Nanobody substitutions against a Microvirga DUF2384 protein

This site on the DUF2384 domain-containing protein from Microvirga sp. VF16 poses a mixed chemical problem. Acidic side chains lie among hydrophobic ones on its helices, strands and loops, and a binder must cover nonpolar surface without stranding charges or backbone polar groups.

Target: MEAFTEAVAEAIAEHHRAGRSVYGTDADGDLCEFPPEGPLRKLSEVEVEIVLRVVDWAGSLEQAWAWYRRQALPGFGGLTADELVKHGRAEAVRSYLDRVGSGGFA

Starting nanobody: QVQLVESGGGLVQPGGSLRLSCAASRSVAEIGVMGWYRQAPGKERESVASHPALGAPSYADSVKGRFTISRDNAKNTVYLQMNSLKPEDTAVYYCTTRISRSRPPSWGQGTQVTVSS

The predicted pose of the binder on its target:
Amino acid sequence: MEAFTEAVAEAIAEHHRAGRSVYGTDADGDLCEFPPEGPLRKLSEVEVEIVLRVVDWAGSLEQAWAWYRRQALPGFGGLTADELVKHGRAEAVRSYLDRVGSGGFA
Amino acid sequence: QVQLVESGGGLVQPGGSLRLSCAASRSVAEIGVMGWYRQAPGKERESVASHPALGAPSYADSVKGRFTISRDNAKNTVYLQMNSLKPEDTAVYYCTTRISRSRPPSWGQGTQVTVSS
Repeated sequence: MEAFTEAVAEAIAEHHRAGRSVYGTDADGDLCEFPPEGPLRKLSEVEVEIVLRVVDWAGSLEQAWAWYRRQALPGFGGLTADELVKHGRAEAVRSYLDRVGSGGFA
Repeated sequence: QVQLVESGGGLVQPGGSLRLSCAASRSVAEIGVMGWYRQAPGKERESVASHPALGAPSYADSVKGRFTISRDNAKNTVYLQMNSLKPEDTAVYYCTTRISRSRPPSWGQGTQVTVSS
């Protein structure tokens, strides 16, 4: 049985008790989400790209993922970045970030 | 940009031990594969040990049983415990992190380890 190190397992459990997913590479080098319920899910390169673009602005990875999943983007009818990406509109999210990024993420 | 700073290198006699540390400047490093490479004079850089965030560590055959990689995500730090050191372990040791295999790694500046009588 492949097991996490004790330190890694404790860190995962702390996030899961708070209802938060843990994000990180698996043994194959793929970036994954480990949710409080369910199996590891591989992240698409697009969602990783977008989240990493905003992490410094958001202040933490937790806050960047919260923005990605929950923040409606202005001018997109109440859709979040996550929803836009899932509907094949990643370029709309990139263009939005390009427009706001030259003026700052704050 | 993730800045990586290695420490803990030095001169040690054969059979001795050293513990290398690598501190990352940003918490994004803690989600990636963190690892150690080394380069001896006149040789190509080689992987020593790596530790994915959500998986078991792996080691080069030449260091198995002697070296242990560990992570402290609360400090954004990875360690390399090097035991039973041999002269052939002499090299500059580099810390690296990589978010995913489709992305380029970040590298530290390196720390010298010299195993000599």

All structures and changes in binding here come from a model that evaluates predicted interfaces, not from measurement. Numbering is sequential along each chain, not by an antibody scheme. Each variant is made from and compared with the template, the best design so far. Substituted residues are always the nanobody's, and their contact partners the target's.

1. Pro52 to Thr and Ala56 to Asn alter CDR2, where the proline packs on target Asp26 and Ala27 and the alanine on Glu2. The variant is far less likely to bind, by the model, and is dropped. No reliable pose emerges; losing the proline may loosen the loop, though either substitution could be responsible.

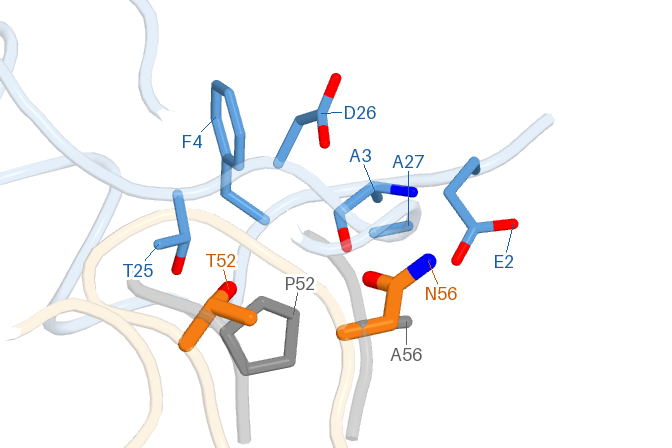
Pro52 to Thr and Ala56 to Asn, laid onto the template's pose near target Glu2, Asp26 and Ala27, with old side chains gray, new ones orange and target residues blue. Each close-up shows one of several predicted models, with close polar atoms joined by dashes; some don't hold up in repeat predictions, and the text doesn't count them.

2. Leu54 to Ala shortens a CDR2 residue that packs on target Ile12 and Gly24 and bonds backbone to backbone with Thr25. Arg98 to Phe replaces a CDR3 residue grazing Thr25. Predicted affinity is much lower, and the template stays. The model cannot place this variant confidently, perhaps because alanine leaves hydrophobic surface uncovered.

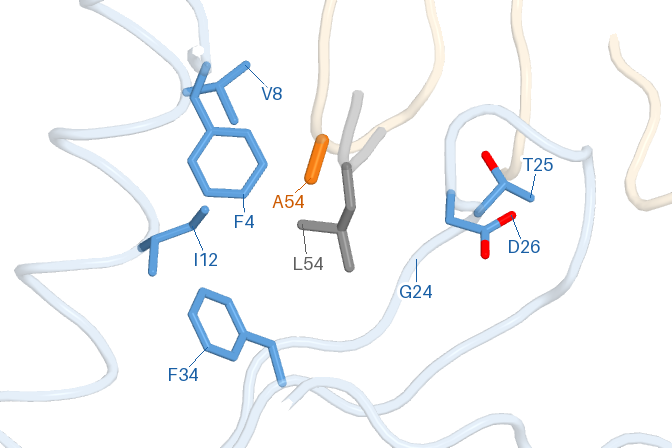
Leu54 to Ala, laid onto the template's pose near target Ile12, Gly24 and Thr25.

3. Val33 to Asn changes a CDR1 residue that packs on and hydrogen-bonds to target Thr25, while Ala56 to Arg changes the contact with Glu2. The pair is expected to enhance affinity and enters the template. Asn33 keeps the hydrogen bond, Arg56 packs on target Ala3, and binder Ile31 reaches target Trp65. Neither substitution can be credited alone.

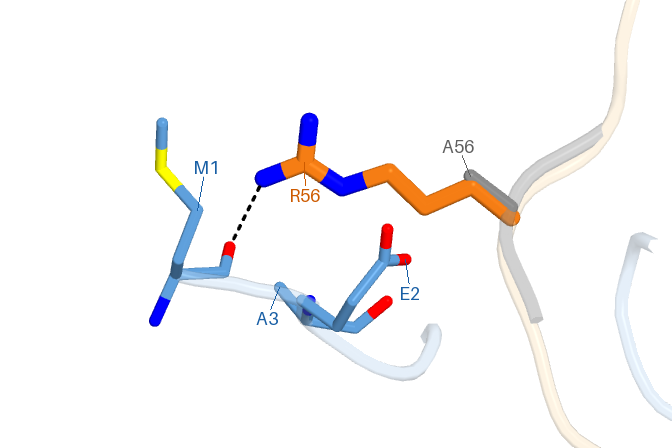
Ala56 to Arg beside target Met1, Glu2 and Ala3.

4. Ser27 to Asn, at a CDR1 position brushing target Leu61, accompanies Pro52 to Gln over Asp26 and Ala27. Predicted affinity falls steeply, so neither is kept. The pose is uncertain, again suggesting that the proline helps shape CDR2.

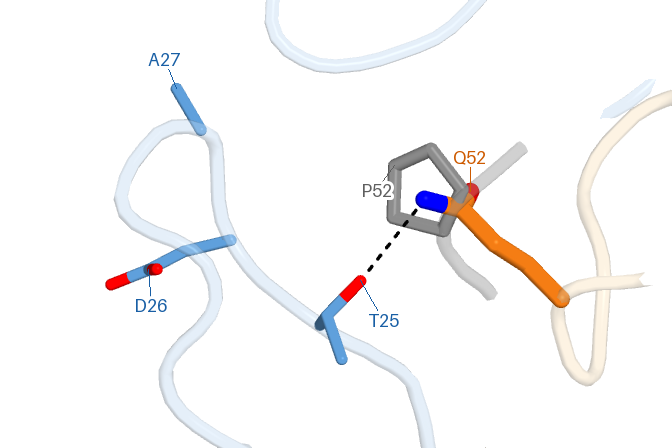
Pro52 to Gln near target Thr25, Asp26 and Ala27.

5. Asn33 to Asp and Ala53 to Thr change two residues hydrogen-bonded to target Thr25; the alanine also packs on Gly24. By the model, binding is much less likely, and the template stands. With no dependable pose, explanations are tentative: aspartate brings negative charge toward an acidic target, and branched threonine may crowd the strand.

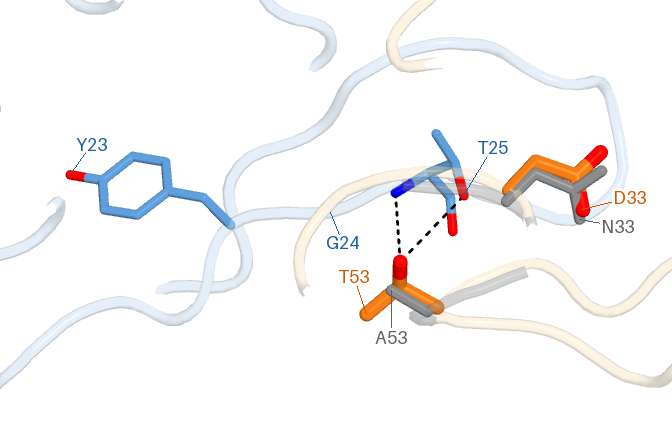
Ala53 to Thr and Asn33 to Asp beside target Tyr23, Gly24 and Thr25.

6. Ala53 to Leu enlarges that same neighbor of target Gly24 and Thr25. Ser100 to Phe replaces a CDR3 residue that only skims Thr25, Gly29, Leu31 and Glu45. Predicted affinity is much higher, and both are carried forward. Leu53 retains alanine's contacts, while Phe100 packs on target Leu31, Glu45, Val48, Glu49 and Leu52. Binder Val28 and Ile31 shift from target Leu61 to Leu52. The ring's coverage of nonpolar surface is the likeliest explanation, although it is not tested alone.

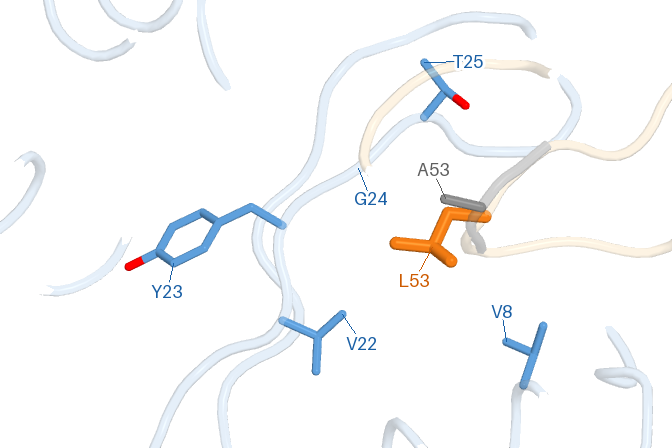
Ala53 to Leu near target Val8, Tyr23, Gly24 and Thr25.

7. Gly55 to Ala and Arg56 to Lys affect CDR2 residues that now lightly touch the target's N-terminus and, for the glycine, Ala27. Predicted affinity is essentially unchanged, and the template is retained. Ala55 packs on target Asp26 and Ala27 and Lys56 bonds to the Ala3 backbone. These gains may be offset as binder Pro52 loses Ala27 and Leu54 loses Asp26.

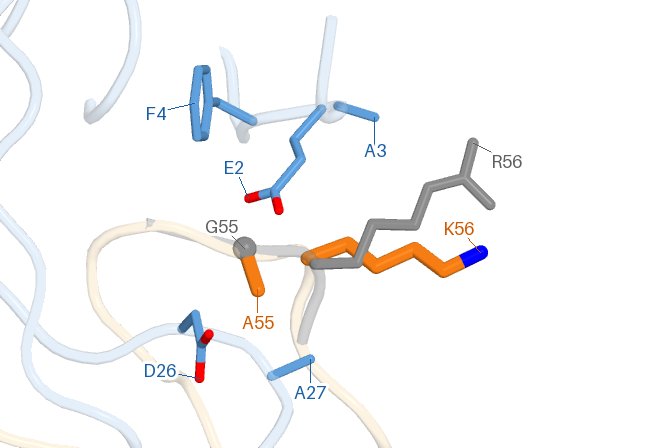
Gly55 to Ala and Arg56 to Lys near target Ala3, Asp26 and Ala27.

8. Leu53 to Thr acts at target Gly24 and Thr25, and Phe100 to Tyr at the patch around Val48. Together they are expected to reduce affinity sharply and are discarded. Thr53 loses a hydrogen bond to Thr25, and Tyr100 no longer packs on Glu49 or Leu52. The added hydroxyl may displace the ring, but branching at 53 could also matter.

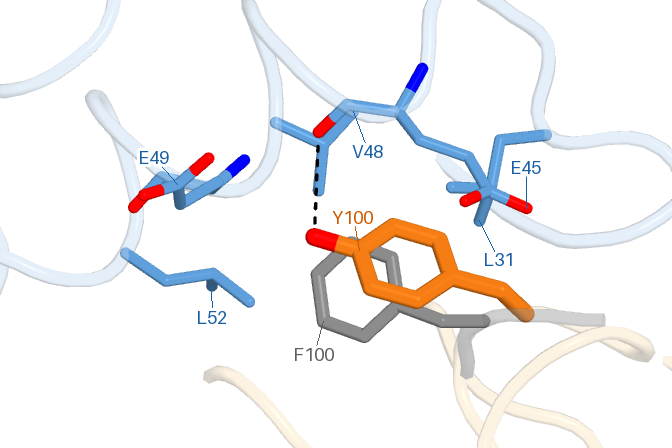
Phe100 to Tyr against target Leu31, Glu45, Val48, Glu49 and Leu52.

9. In CDR1, Arg26 to Lys alters a salt bridge with target Asp56, and Ile31 to Val trims a residue that packs on Tyr23 and Leu52 and pairs with the Thr25 backbone. Predicted affinity is lower, so the template holds. The salt bridge and backbone bond survive, but valine misses Leu52, suggesting that reach matters here.

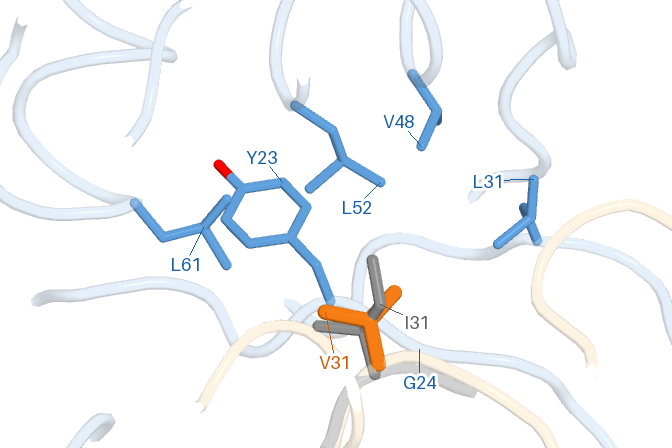
Ile31 to Val near target Tyr23, Leu31 and Leu52.

10. Arg26 to Lys, opposite target Asp56, is now combined with Pro52 to Arg, opposite Asp26 and Ala27. The model makes this variant far less likely to bind, and it is set aside. Lys26 has no stable partner, Arg52 only grazes Val8 and Thr25, and binder Ile31 and Asn33 lose their backbone bonds to Thr25. The strand pairing appears disturbed.

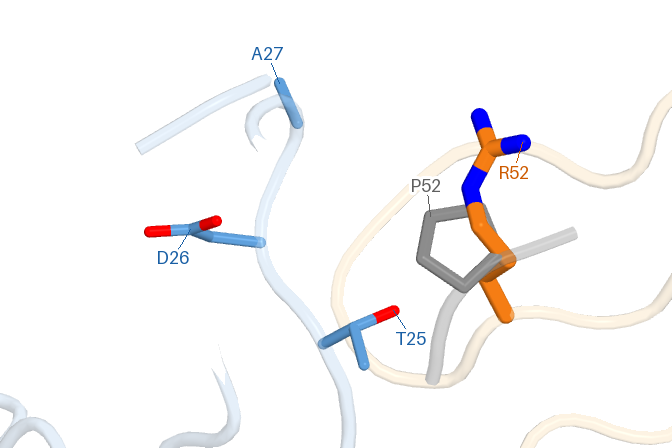
Pro52 to Arg beside target Thr25, Asp26 and Ala27.

11. Gly32 to Asn adds a side chain in CDR1 where glycine just touches target Thr25. Leu54 to Phe enlarges a residue packed on Phe4, Ile12, Gly24 and Asp26. A large drop in predicted affinity leaves the template in place. Phe54 actually spreads further, reaching Val22, Cys32, Phe34 and Leu40, while binder Val28 loses target Val55. The contacts do not explain so large a loss; crowding at either position is possible.

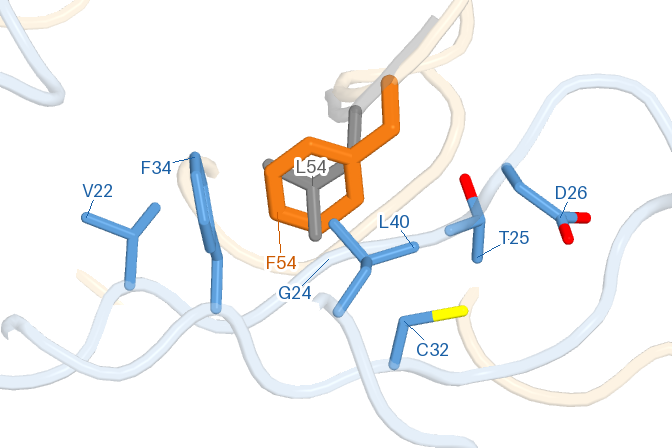
Leu54 to Phe among target Val22, Gly24, Cys32, Phe34 and Leu40.

12. Gly32 to Arg, beside target Thr25, comes with Arg103 to Gln, at a CDR3 salt bridge to Glu49. The substitutions are expected to reduce affinity greatly and are not adopted. The bridge disappears, Arg32 finds no lasting partner, and binder Ile31 and Asn33 lose their backbone bonds to Thr25. Position 32 may have little room for a side chain.

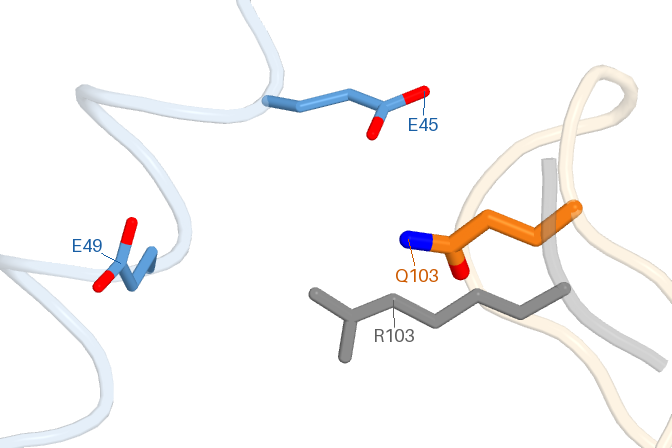
Arg103 to Gln near target Glu45 and Glu49.

13. Leu53 to Ile and Leu54 to Tyr change neighbors that both pack on target Gly24 and bond to the Thr25 backbone. Predicted affinity is far lower; both leucines stay. Ile53 loses one hydrogen bond, and Tyr54 gives up Phe4, Ile12 and Gly24 while gaining Phe34 and a backbone bond to Ala27. Leucine's shape may fit better at either position.

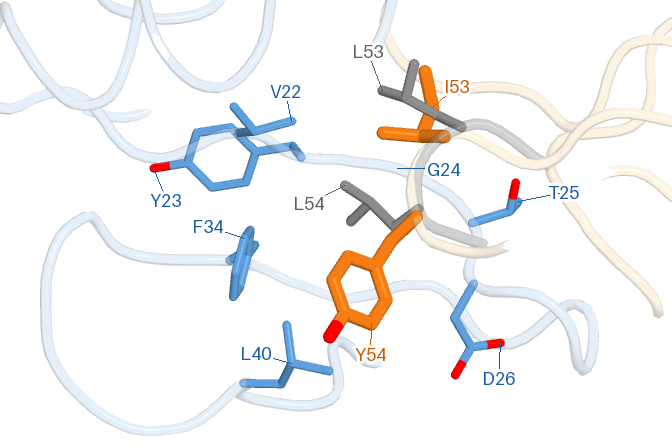
Leu54 to Tyr and Leu53 to Ile near target Gly24, Thr25 and Phe34.

14. Glu30 to Asn changes a CDR1 residue with no consistent contact, and Arg56 to Ala reverts one that brushes target Glu2 and Ala3. This variant is more likely to bind, by the model, and becomes the template. Neither new residue makes substantial contact, but binder Ile31 gains packing on target Gly24 and Leu61. Removing a negative charge near an acidic surface may help.

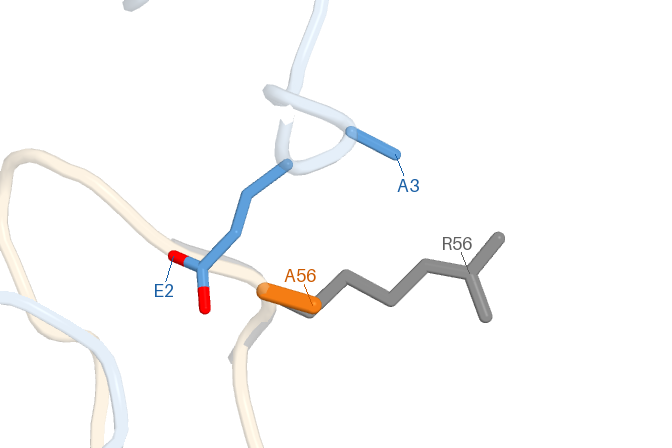
Arg56 to Ala beside target Glu2 and Ala3.

15. Arg101 to Leu replaces a CDR3 residue that forms a salt bridge with target Asp30 and hydrogen-bonds to the Asp28 backbone and Glu45. Ser102 to Tyr replaces another Glu45 partner. Predicted affinity declines, and the template is kept. Of these bonds, only the one from residue 101's backbone to Glu45 remains, which plausibly explains the loss.

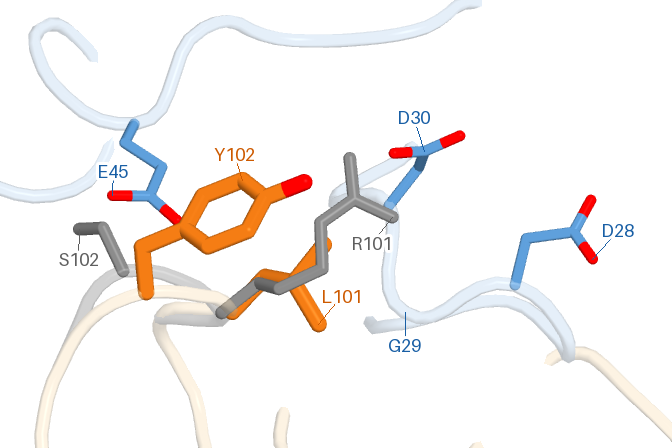
Arg101 to Leu and Ser102 to Tyr near target Asp28, Asp30 and Glu45.

16. Leu54 to Tyr, now against target Phe4, Ile12, Gly24, Cys32 and Phe34, is paired with Phe100 to Val at the Val48 patch. Binding becomes far less likely in the model, and neither goes forward. No trustworthy pose results, perhaps because both hydrophobic anchors are disturbed at once.

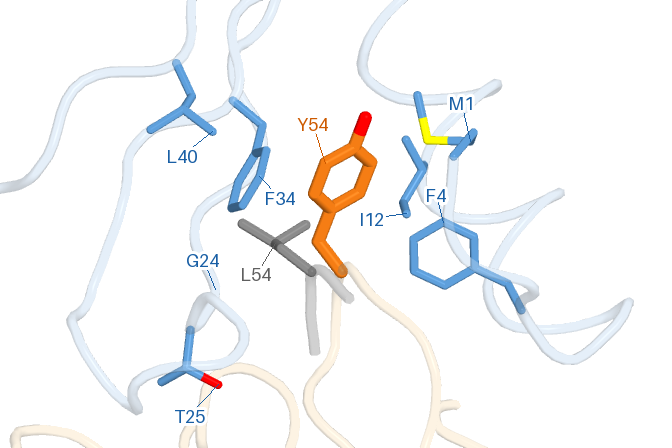
Leu54 to Tyr near target Phe4, Ile12 and Phe34.

17. Pro52 to Lys sits over target Asp26 and Ala27, and Arg101 to Lys faces Asp28, Asp30 and Glu45. The pair is expected to reduce affinity, so the template is unchanged. Both lysines preserve the old contacts, but binder Ile31 loses target Gly24 and Leu61, and Asn33 its bond to Thr25. The cost may be indirect, through a shift in CDR1.

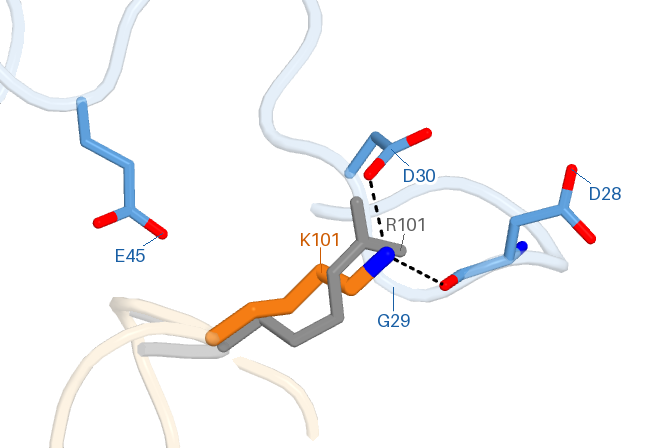
Arg101 to Lys near target Asp28, Gly29, Asp30 and Glu45.

18. Leu53 to His changes the contact with target Gly24 and Thr25, and Phe100 to Lys the ring packed between Leu31 and the Glu45 to Leu52 helix. Predicted affinity is much lower, and both are rejected. The model settles on no pose; nearby glutamates may not compensate for placing a charge on nonpolar surface.

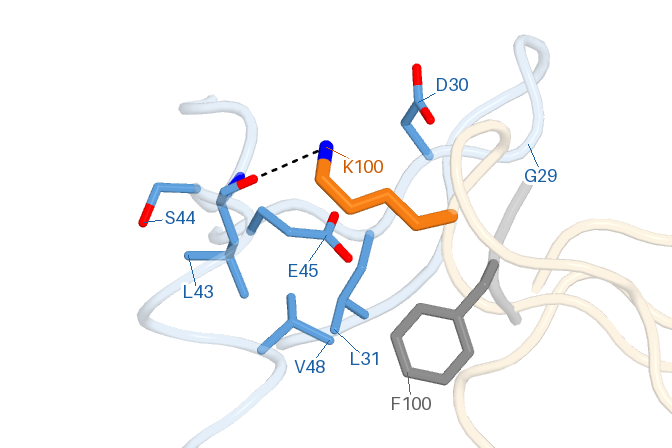
Phe100 to Lys near target Leu31, Glu45 and Val48.

The best design is variant 14, which differs from the start at Asn30, Asn33, Leu53 and Phe100. Its interface is confidently modelled and its predicted affinity is far higher than the starting nanobody's.

Final nanobody: QVQLVESGGGLVQPGGSLRLSCAASRSVANIGNMGWYRQAPGKERESVASHPLLGAPSYADSVKGRFTISRDNAKNTVYLQMNSLKPEDTAVYYCTTRIFRSRPPSWGQGTQVTVSS

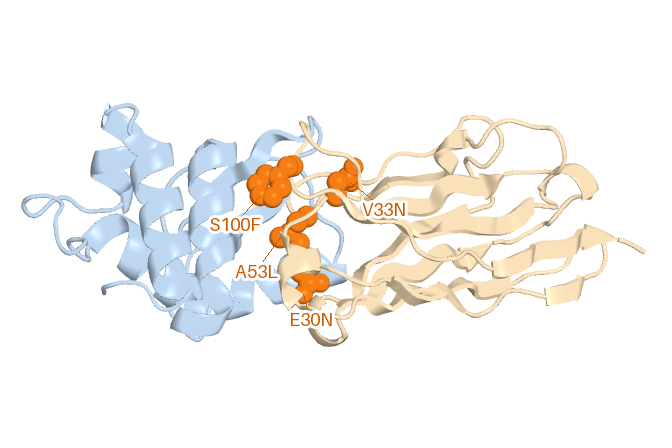
The whole final complex, with the target pale blue, the binder pale orange and side chains that differ from the start as orange spheres.

The predictions favor a binder that grips target Thr25 through the backbone of residues 31, 33, 53 and 54, with hydrophobic anchors on either side. Binder Leu54 covers target Phe4, Ile12 and Phe34, while Phe100 covers target Leu31, Val48 and Leu52. Isoleucine at 31, glycine at 32, proline at 52 and leucine at 53 appear to support this arrangement. Around it, binder Arg26, Arg101 and Arg103 meet target Asp56, Asp30 and Glu49, and a small polar Ser102 bonds to Glu45. Position 56 seems comparatively tolerant, and a neutral residue may suit 30.

The predictions disfavor replacing Pro52, adding bulk at 32, putting threonine or isoleucine at 53, using alanine or aromatics at 54, giving up Phe100, or removing the CDR3 salt bridges. Because every variant carries two substitutions, these preferences for individual positions remain inferences.